The target was a bacterial acylphosphatase: MTTAIHCLVRGQVQGVGYRAWCQGEAVTRGLSGWVRNRQSGDVETVLAGPSDIVNEMLAALWSGPAGASVSAVEGTPTEERPRGDFHVRPTV

The starting nanobody, numbered sequentially along its chain, was: QLQLVESGGGLVQAGGSMRLSCAASGTFFIAPMGWHRQAPGKQRELVAKIFFDNTSYDDSVKGRFTISRDNTKNTVYLQMNSLKVEDTAVYYCAAKDDPSGDFGYWGQGTQVTVSS

Every structure and binding outcome here came from computation, and nothing was measured.

## Trial 1: Phe29Ile and Asp98Ser

In the nanobody, CDR1 residue Phe29 rested on target Glu74, while Asp98 in CDR3 grazed target Trp62 and Ser71. Together, Phe29Ile and Asp98Ser hurt predicted binding, so the starting design remained the parent. The variant had no reliable pose, and this trial alone could not separate the mutations.

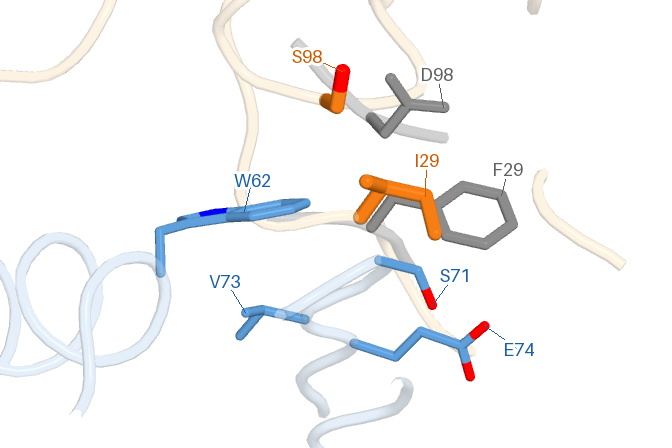
Phe29Ile and Asp98Ser, with old side chains in gray, new ones in orange, and target Trp62, Ser71, Val73 and Glu74 in blue. In every panel, a dashed line is a polar contact in that particular model; the text goes by what most predictions agree on, which may be fewer bonds.

## Trial 2: Thr27Asn

Thr27 in CDR1 hydrogen-bonded to target Thr76. The prediction placed Thr27Asn below the parent. No dependable complex emerged; asparagine can also hydrogen-bond, but its geometry may have suited this spot less well.

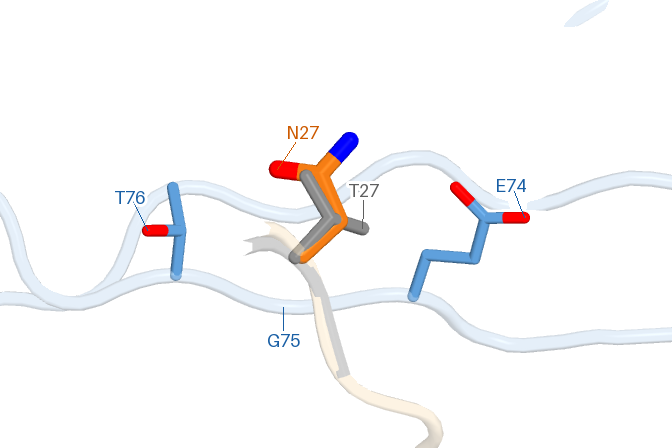
Thr27Asn beside target Glu74, Gly75 and Thr76.

## Trial 3: Ile30Val and Asp98Ser

Ile30 in CDR1 sat against target Leu58 and Val73, its backbone hydrogen-bonded to Trp62 and to the Val73 backbone. Binder Asp98 lay at the rim. With Ile30Val and Asp98Ser, the modelled interaction was essentially undisturbed, and the parent stayed. Both new residues kept the old contacts, so either both mutations were harmless or their effects cancelled.

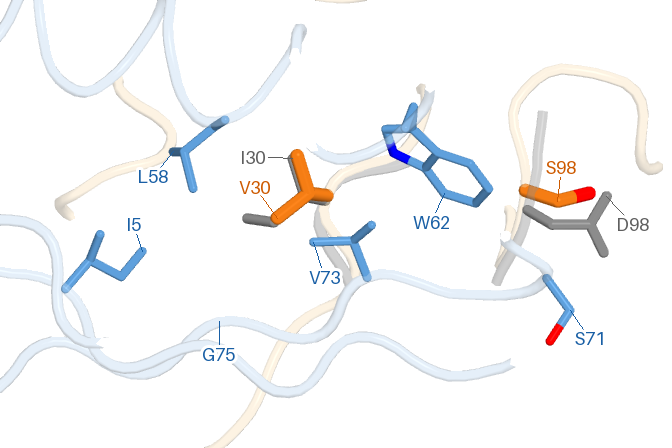
Ile30Val and Asp98Ser with target Leu58, Trp62, Ser71 and Val73.

## Trial 4: Phe28Ser and Ile30Leu

Phe28 in CDR1 covered target Ile5, Gly75, Thr76 and Pro77 and shared a backbone hydrogen bond with Gly75. Ile30 touched target Leu58 and Val73. The Phe28Ser and Ile30Leu pair badly hurt predicted binding and was dropped. The pose was uncertain, and either the missing ring or leucine's different branching could have been responsible.

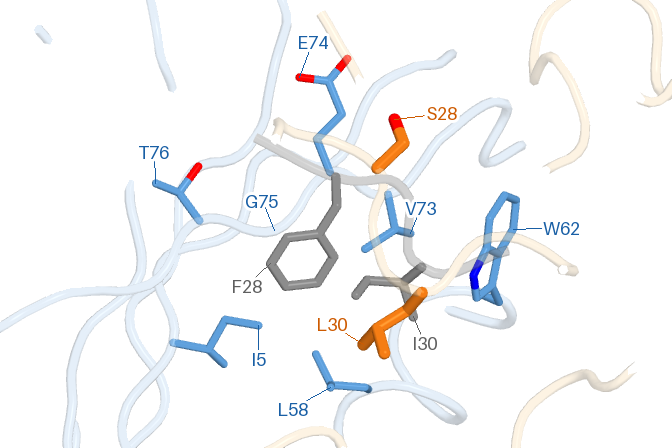
Phe28Ser and Ile30Leu laid onto the parent's pose, with target Ile5, Leu58, Val73 and Gly75.

## Trial 5: Asp53Gly

Asp53 in CDR2 had no consistent contact with the target. Asp53Gly was computed to fall far below the parent. The variant could not be placed reliably, and no direct contact explains the loss. Glycine may have loosened the loop that presents binder Phe51 and Phe52 to the target.

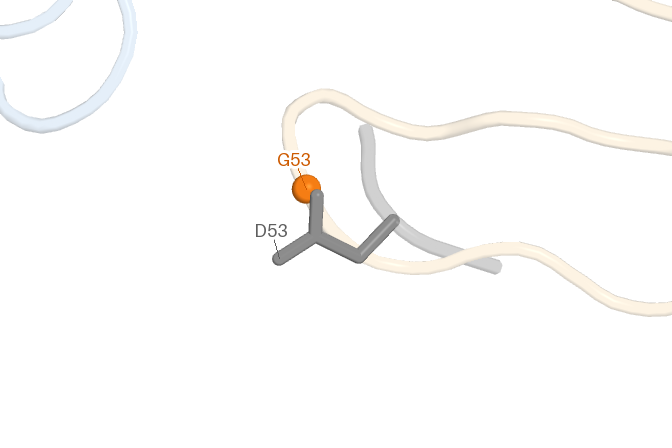
Asp53Gly, with no target residue near enough to draw.

## Trial 6: Asp97Asn

Asp97 in CDR3 brushed target Trp62, Ser71 and Ala72. Asp97Asn left the predicted interaction about as it was and was not kept. Asn97 skimmed only Ala72, and the backbone of framework Asn71 gained a hydrogen bond to target Asn55. Simply removing this charge seemed to offer little.

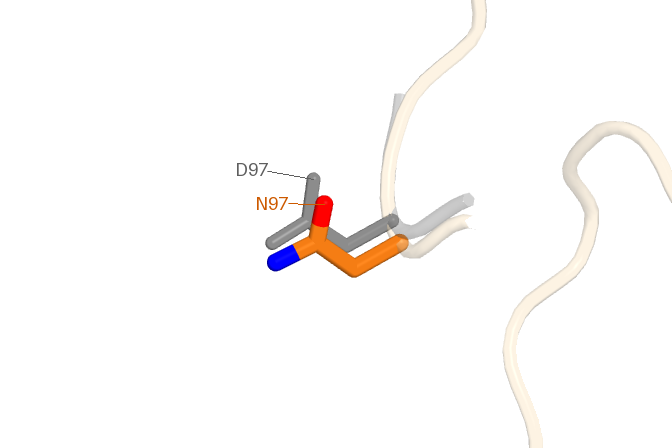
Asp97Asn, with no target residue within drawing range.

## Trial 7: Asp98Ser

Asp98, in light contact with target Trp62 and Ser71, was now mutated alone. The Asp98Ser change greatly helped predicted binding, and the variant became the parent.

Ser98 touched the same residues just as lightly, but the framework gained hydrogen bonds from Asp70 to target Ser51 and from the Asn71 backbone to target Asn55. A small, neutral residue may have let the whole nanobody settle better. In hindsight, Phe29Ile in trial 1 and Ile30Val in trial 3 had apparently masked this benefit.

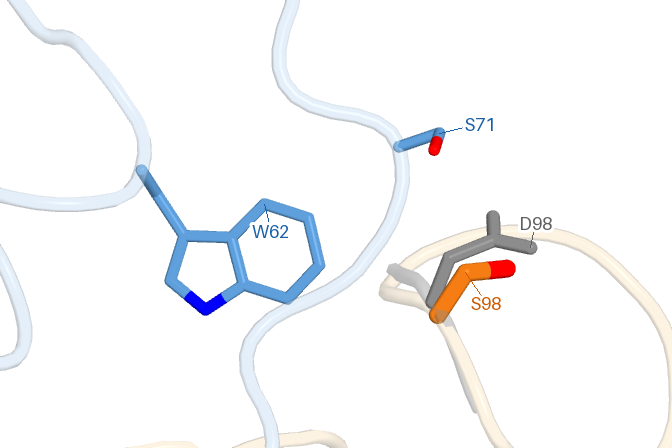
Asp98Ser beside target Trp62 and Ser71.

## Trial 8: Asp97Arg

In the new parent, Asp97 only grazed target Ser71 and Ala72. Modelling placed Asp97Arg above the parent, and it was carried forward with Ser98.

Arg97 formed a salt bridge with target Glu74, although it also approached the like charge of target Arg10. Framework Lys73 gained a hydrogen bond to target Thr3. Since asparagine had made no difference, arginine's reach or positive charge probably mattered more than removal of the acid.

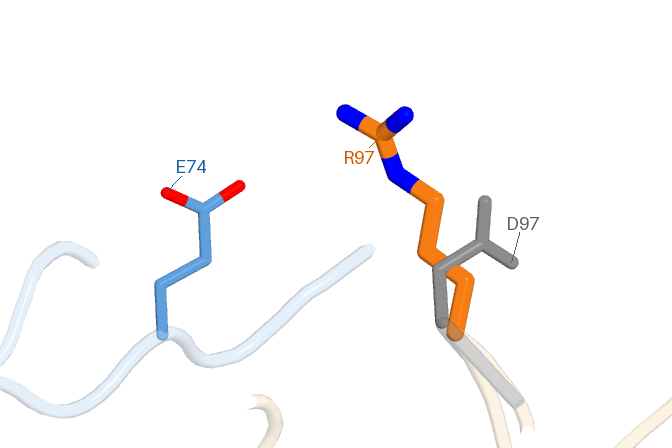
Asp97Arg with target Glu74.

## Trial 9: Gly26Asn and Asn54Asp

Gly26 in CDR1 lightly touched target Gly75 and Pro77, while Asn54 in CDR2 had no regular partner on the target. Gly26Asn with Asn54Asp severely undermined the predicted interaction, and the parent was retained.

Neither new residue held a target contact. Binder Phe28 lost its packing with target Ile5 and Thr76, and Asp70 its bond to target Ser51. Added packing by binder Ile30, Phe52 and Ser98, against target Leu58, Asn55 and Trp62 respectively, evidently did not compensate.

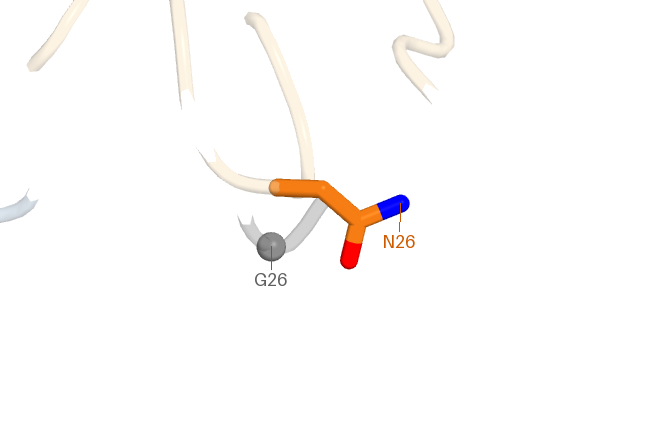
Gly26Asn, with no target residue close enough to show.

## Trial 10: Gly26Asn and Thr55Ile

Gly26 again started at the edge of target Gly75 and Pro77, and Thr55 in CDR2 made no lasting target contact. The Gly26Asn and Thr55Ile pair helped predicted binding, and both entered the parent.

Asn26 brushed target Gly75, Thr76 and Pro77, while Ile55 stayed off the interface. Binder Ile30 gained packing with target Leu58, but Thr27 lost it with target Glu74, as did Phe28 with target Ile5 and Thr76. These contacts do not explain the gain, and neither mutation can take sole credit. The contrast with trial 9 casts suspicion on Asn54Asp without isolating it.

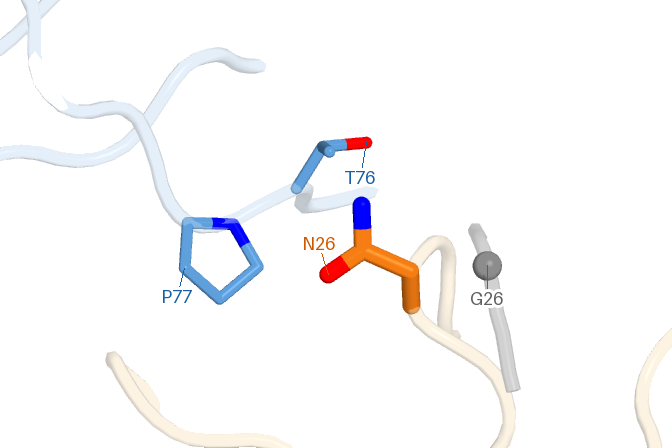
Gly26Asn beside target Thr76 and Pro77.

## Trial 11: Ile30Val

Ile30 now nestled against target Leu58, Val73 and Gly75. The calculation put Ile30Val far below the parent. Valine kept the backbone hydrogen bonds but no longer reached Gly75. Binder Phe52 gained packing with target Asn55, yet Asp70 lost its bonds to target Ser51 and Asn55, and the Asn71 backbone also let go of Asn55. Removing one carbon seemed enough to shift the nanobody's seating, consistent with a hidden cost in trial 3.

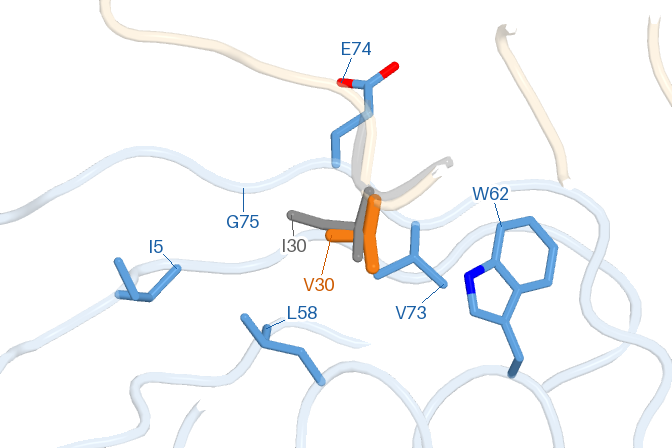
Ile30Val among target Leu58, Trp62, Val73 and Gly75.

## Trial 12: Asn26Leu and Thr27Pro

Asn26 skirted target Gly75 through Pro77, and Thr27 hydrogen-bonded to target Thr76. Asn26Leu with Thr27Pro greatly weakened the modelled interaction, and neither was kept. No trustworthy pose remained. Proline removes the hydroxyl and constrains the backbone, which could have distorted CDR1, though leucine may have contributed.

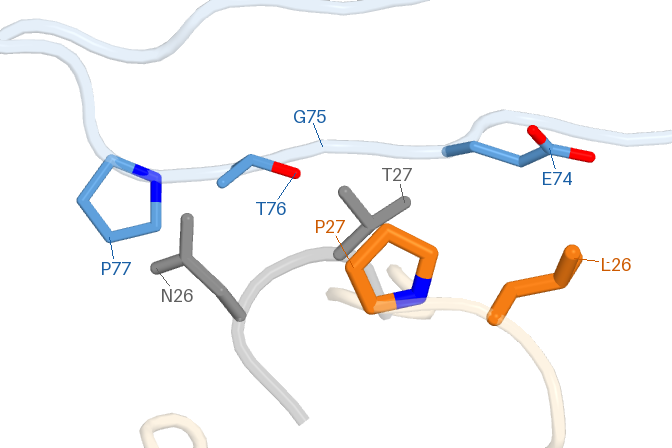
Asn26Leu and Thr27Pro along target Glu74 through Pro77.

## Trial 13: Arg97Gly

In this parent, Arg97 lay near target Arg10 and no longer showed its salt bridge to Glu74. The Arg97Gly change sharply hurt predicted binding, so arginine stayed. Gly97 made glancing contact with target Trp62, Ser71 and Ala72, and binder Lys73 lost its bond to target Thr3. Local contacts explain little here; arginine may have helped orient the nanobody, or glycine may have made CDR3 too flexible.

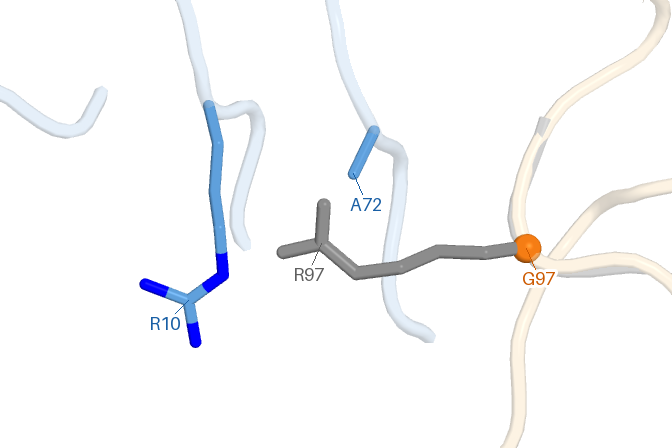
Arg97Gly with target Arg10 and Ala72.

## Trial 14: Phe28Ser

Phe28 lay over target Gly75 and Pro77, its backbone bonded to that of Gly75. On its own, Phe28Ser was predicted to rank far below the parent. The complex had no well-defined arrangement. Serine could in principle make the same backbone bond, so the lost ring was the likely cause.

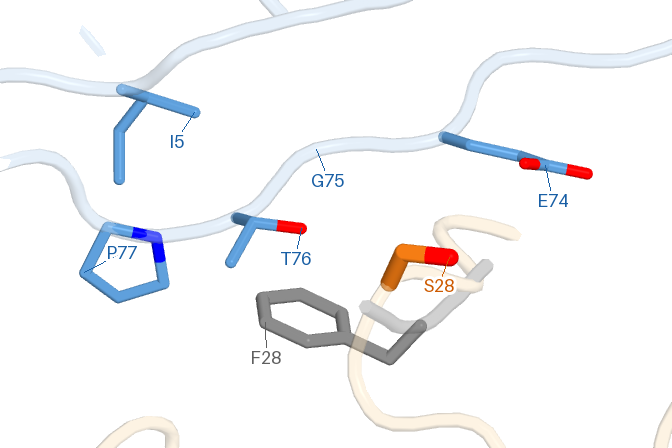
Phe28Ser with target Ile5, Gly75, Thr76 and Pro77.

## Trial 15: Phe29Ile and Ile30Val

Phe29 leaned on target Glu74, and Ile30 on target Leu58, Val73 and Gly75. Phe29Ile with Ile30Val strongly undermined the computed interaction and was discarded.

Both new residues touched Glu74, but Val30 missed Gly75. As in trial 11, binder Phe52 picked up target Asn55, while Asp70 and the Asn71 backbone lost their hydrogen bonds. Valine alone had produced that pattern, leaving the share of Phe29Ile unclear.

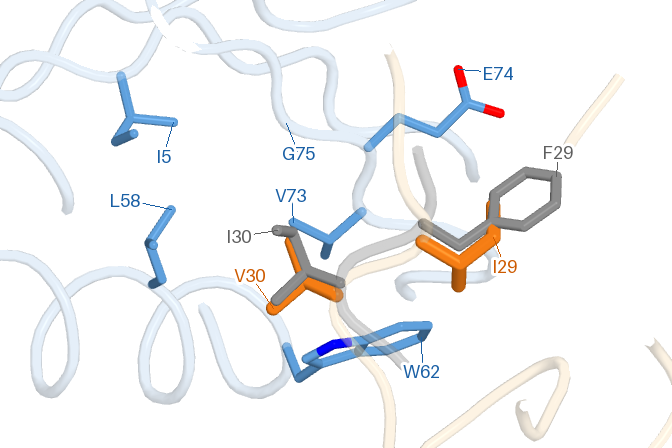
Phe29Ile and Ile30Val with target Leu58, Val73, Glu74 and Gly75.

## Trial 16: Phe52Trp

Phe52 in CDR2 pressed against Leu58 and Ala59 on a target helix. The Phe52Trp change greatly hurt predicted binding and was not adopted. Without a reliable pose the cause is uncertain, but the larger ring system may not have fitted against the helix.

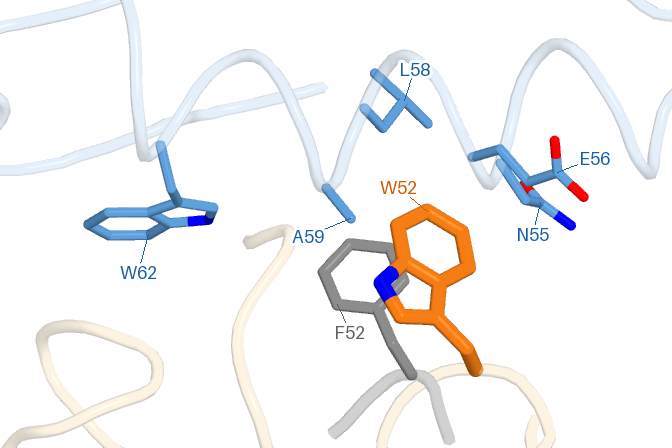
Phe52Trp facing target Asn55, Leu58, Ala59 and Trp62.

## Trial 17: Phe52Asn

The same phenylalanine, on target Leu58 and Ala59, was next made smaller and polar. Modelling placed Phe52Asn far below the parent. Its position on the target was unresolved, and an amide would probably cover this nonpolar patch poorly. Taken with tryptophan, this suggested that both size and hydrophobicity mattered.

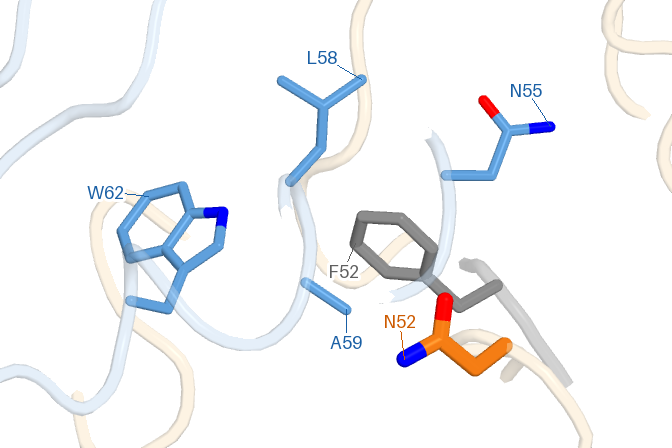
Phe52Asn facing target Asn55, Leu58, Ala59 and Trp62.

## Trial 18: Ile30Pro

Besides its side-chain packing, Ile30 used its backbone to hydrogen-bond with target Val73 and Trp62. With Ile30Pro, the predicted interaction was severely weakened, and isoleucine stayed. No convincing pose was found. Proline lacks a backbone NH, so it probably disrupted pairing with the target strand as well as packing.

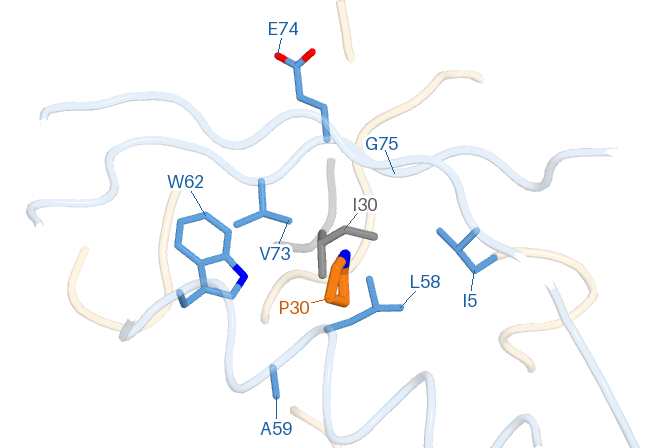
Ile30Pro among target Leu58, Trp62, Val73 and Gly75.

## Trial 19: Phe28Thr

Phe28 covered target Gly75 and Pro77 in the parent. The Phe28Thr change badly hurt predicted binding and was rejected. The variant could not be positioned with confidence. Like serine, threonine was probably too small and polar to replace the ring.

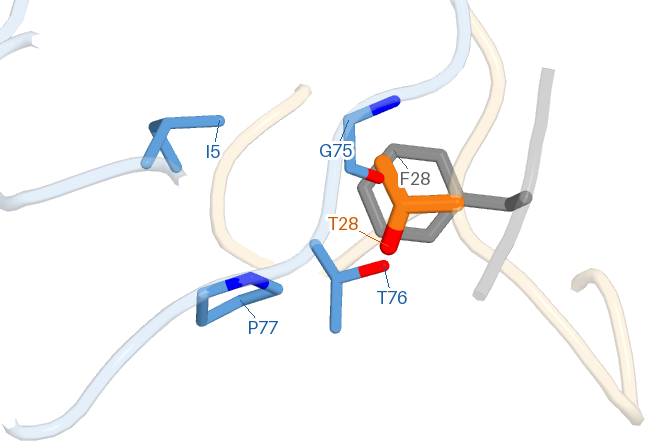
Phe28Thr with target Ile5, Gly75, Thr76 and Pro77.

## The best design and what the target wants

The best variant came from trial 10, carried Gly26Asn, Thr55Ile, Asp97Arg and Asp98Ser, and had a confidently modelled interface. It was predicted to bind far better than the starting design, and its sequence was: QLQLVESGGGLVQAGGSMRLSCAASNTFFIAPMGWHRQAPGKQRELVAKIFFDNISYDDSVKGRFTISRDNTKNTVYLQMNSLKVEDTAVYYCAAKRSPSGDFGYWGQGTQVTVSS

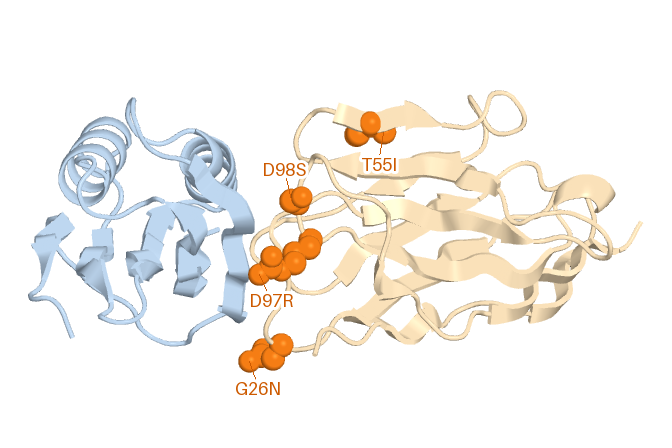
The whole final complex, with the target in pale blue, the nanobody in pale orange and side chains that differ from the start as orange spheres.

The predictions favor a CDR1 that pairs with the target strand around Val73 and Gly75 through the backbones of binder residues 28 and 30. That loop did best with hydrogen-bonding Thr27, aromatic Phe28 and Phe29, and the full bulk of Ile30. On the target helix, they favor hydrophobic cover, with binder Phe52 over Leu58 and Ala59. Binder Phe51 and Pro99 rested on target Trp62, though neither was varied.

In CDR3, the preferred residues were small, neutral serine at 98 and long, positive arginine at 97. Both brought extra hydrogen bonds from the framework, where binder Asp70 through Lys73 met a target patch including Thr3, Ser51, Val54 and Asn55. Asn26 and Ile55 were supported only as a pair.

The predictions argue against small polar residues at binder position 28, isoleucine at 29, valine or proline at 30, asparagine at 27, and either tryptophan or asparagine at 52. They also disfavor glycine at 53 and 97, where a side chain mattered even without an obviously favorable contact of its own.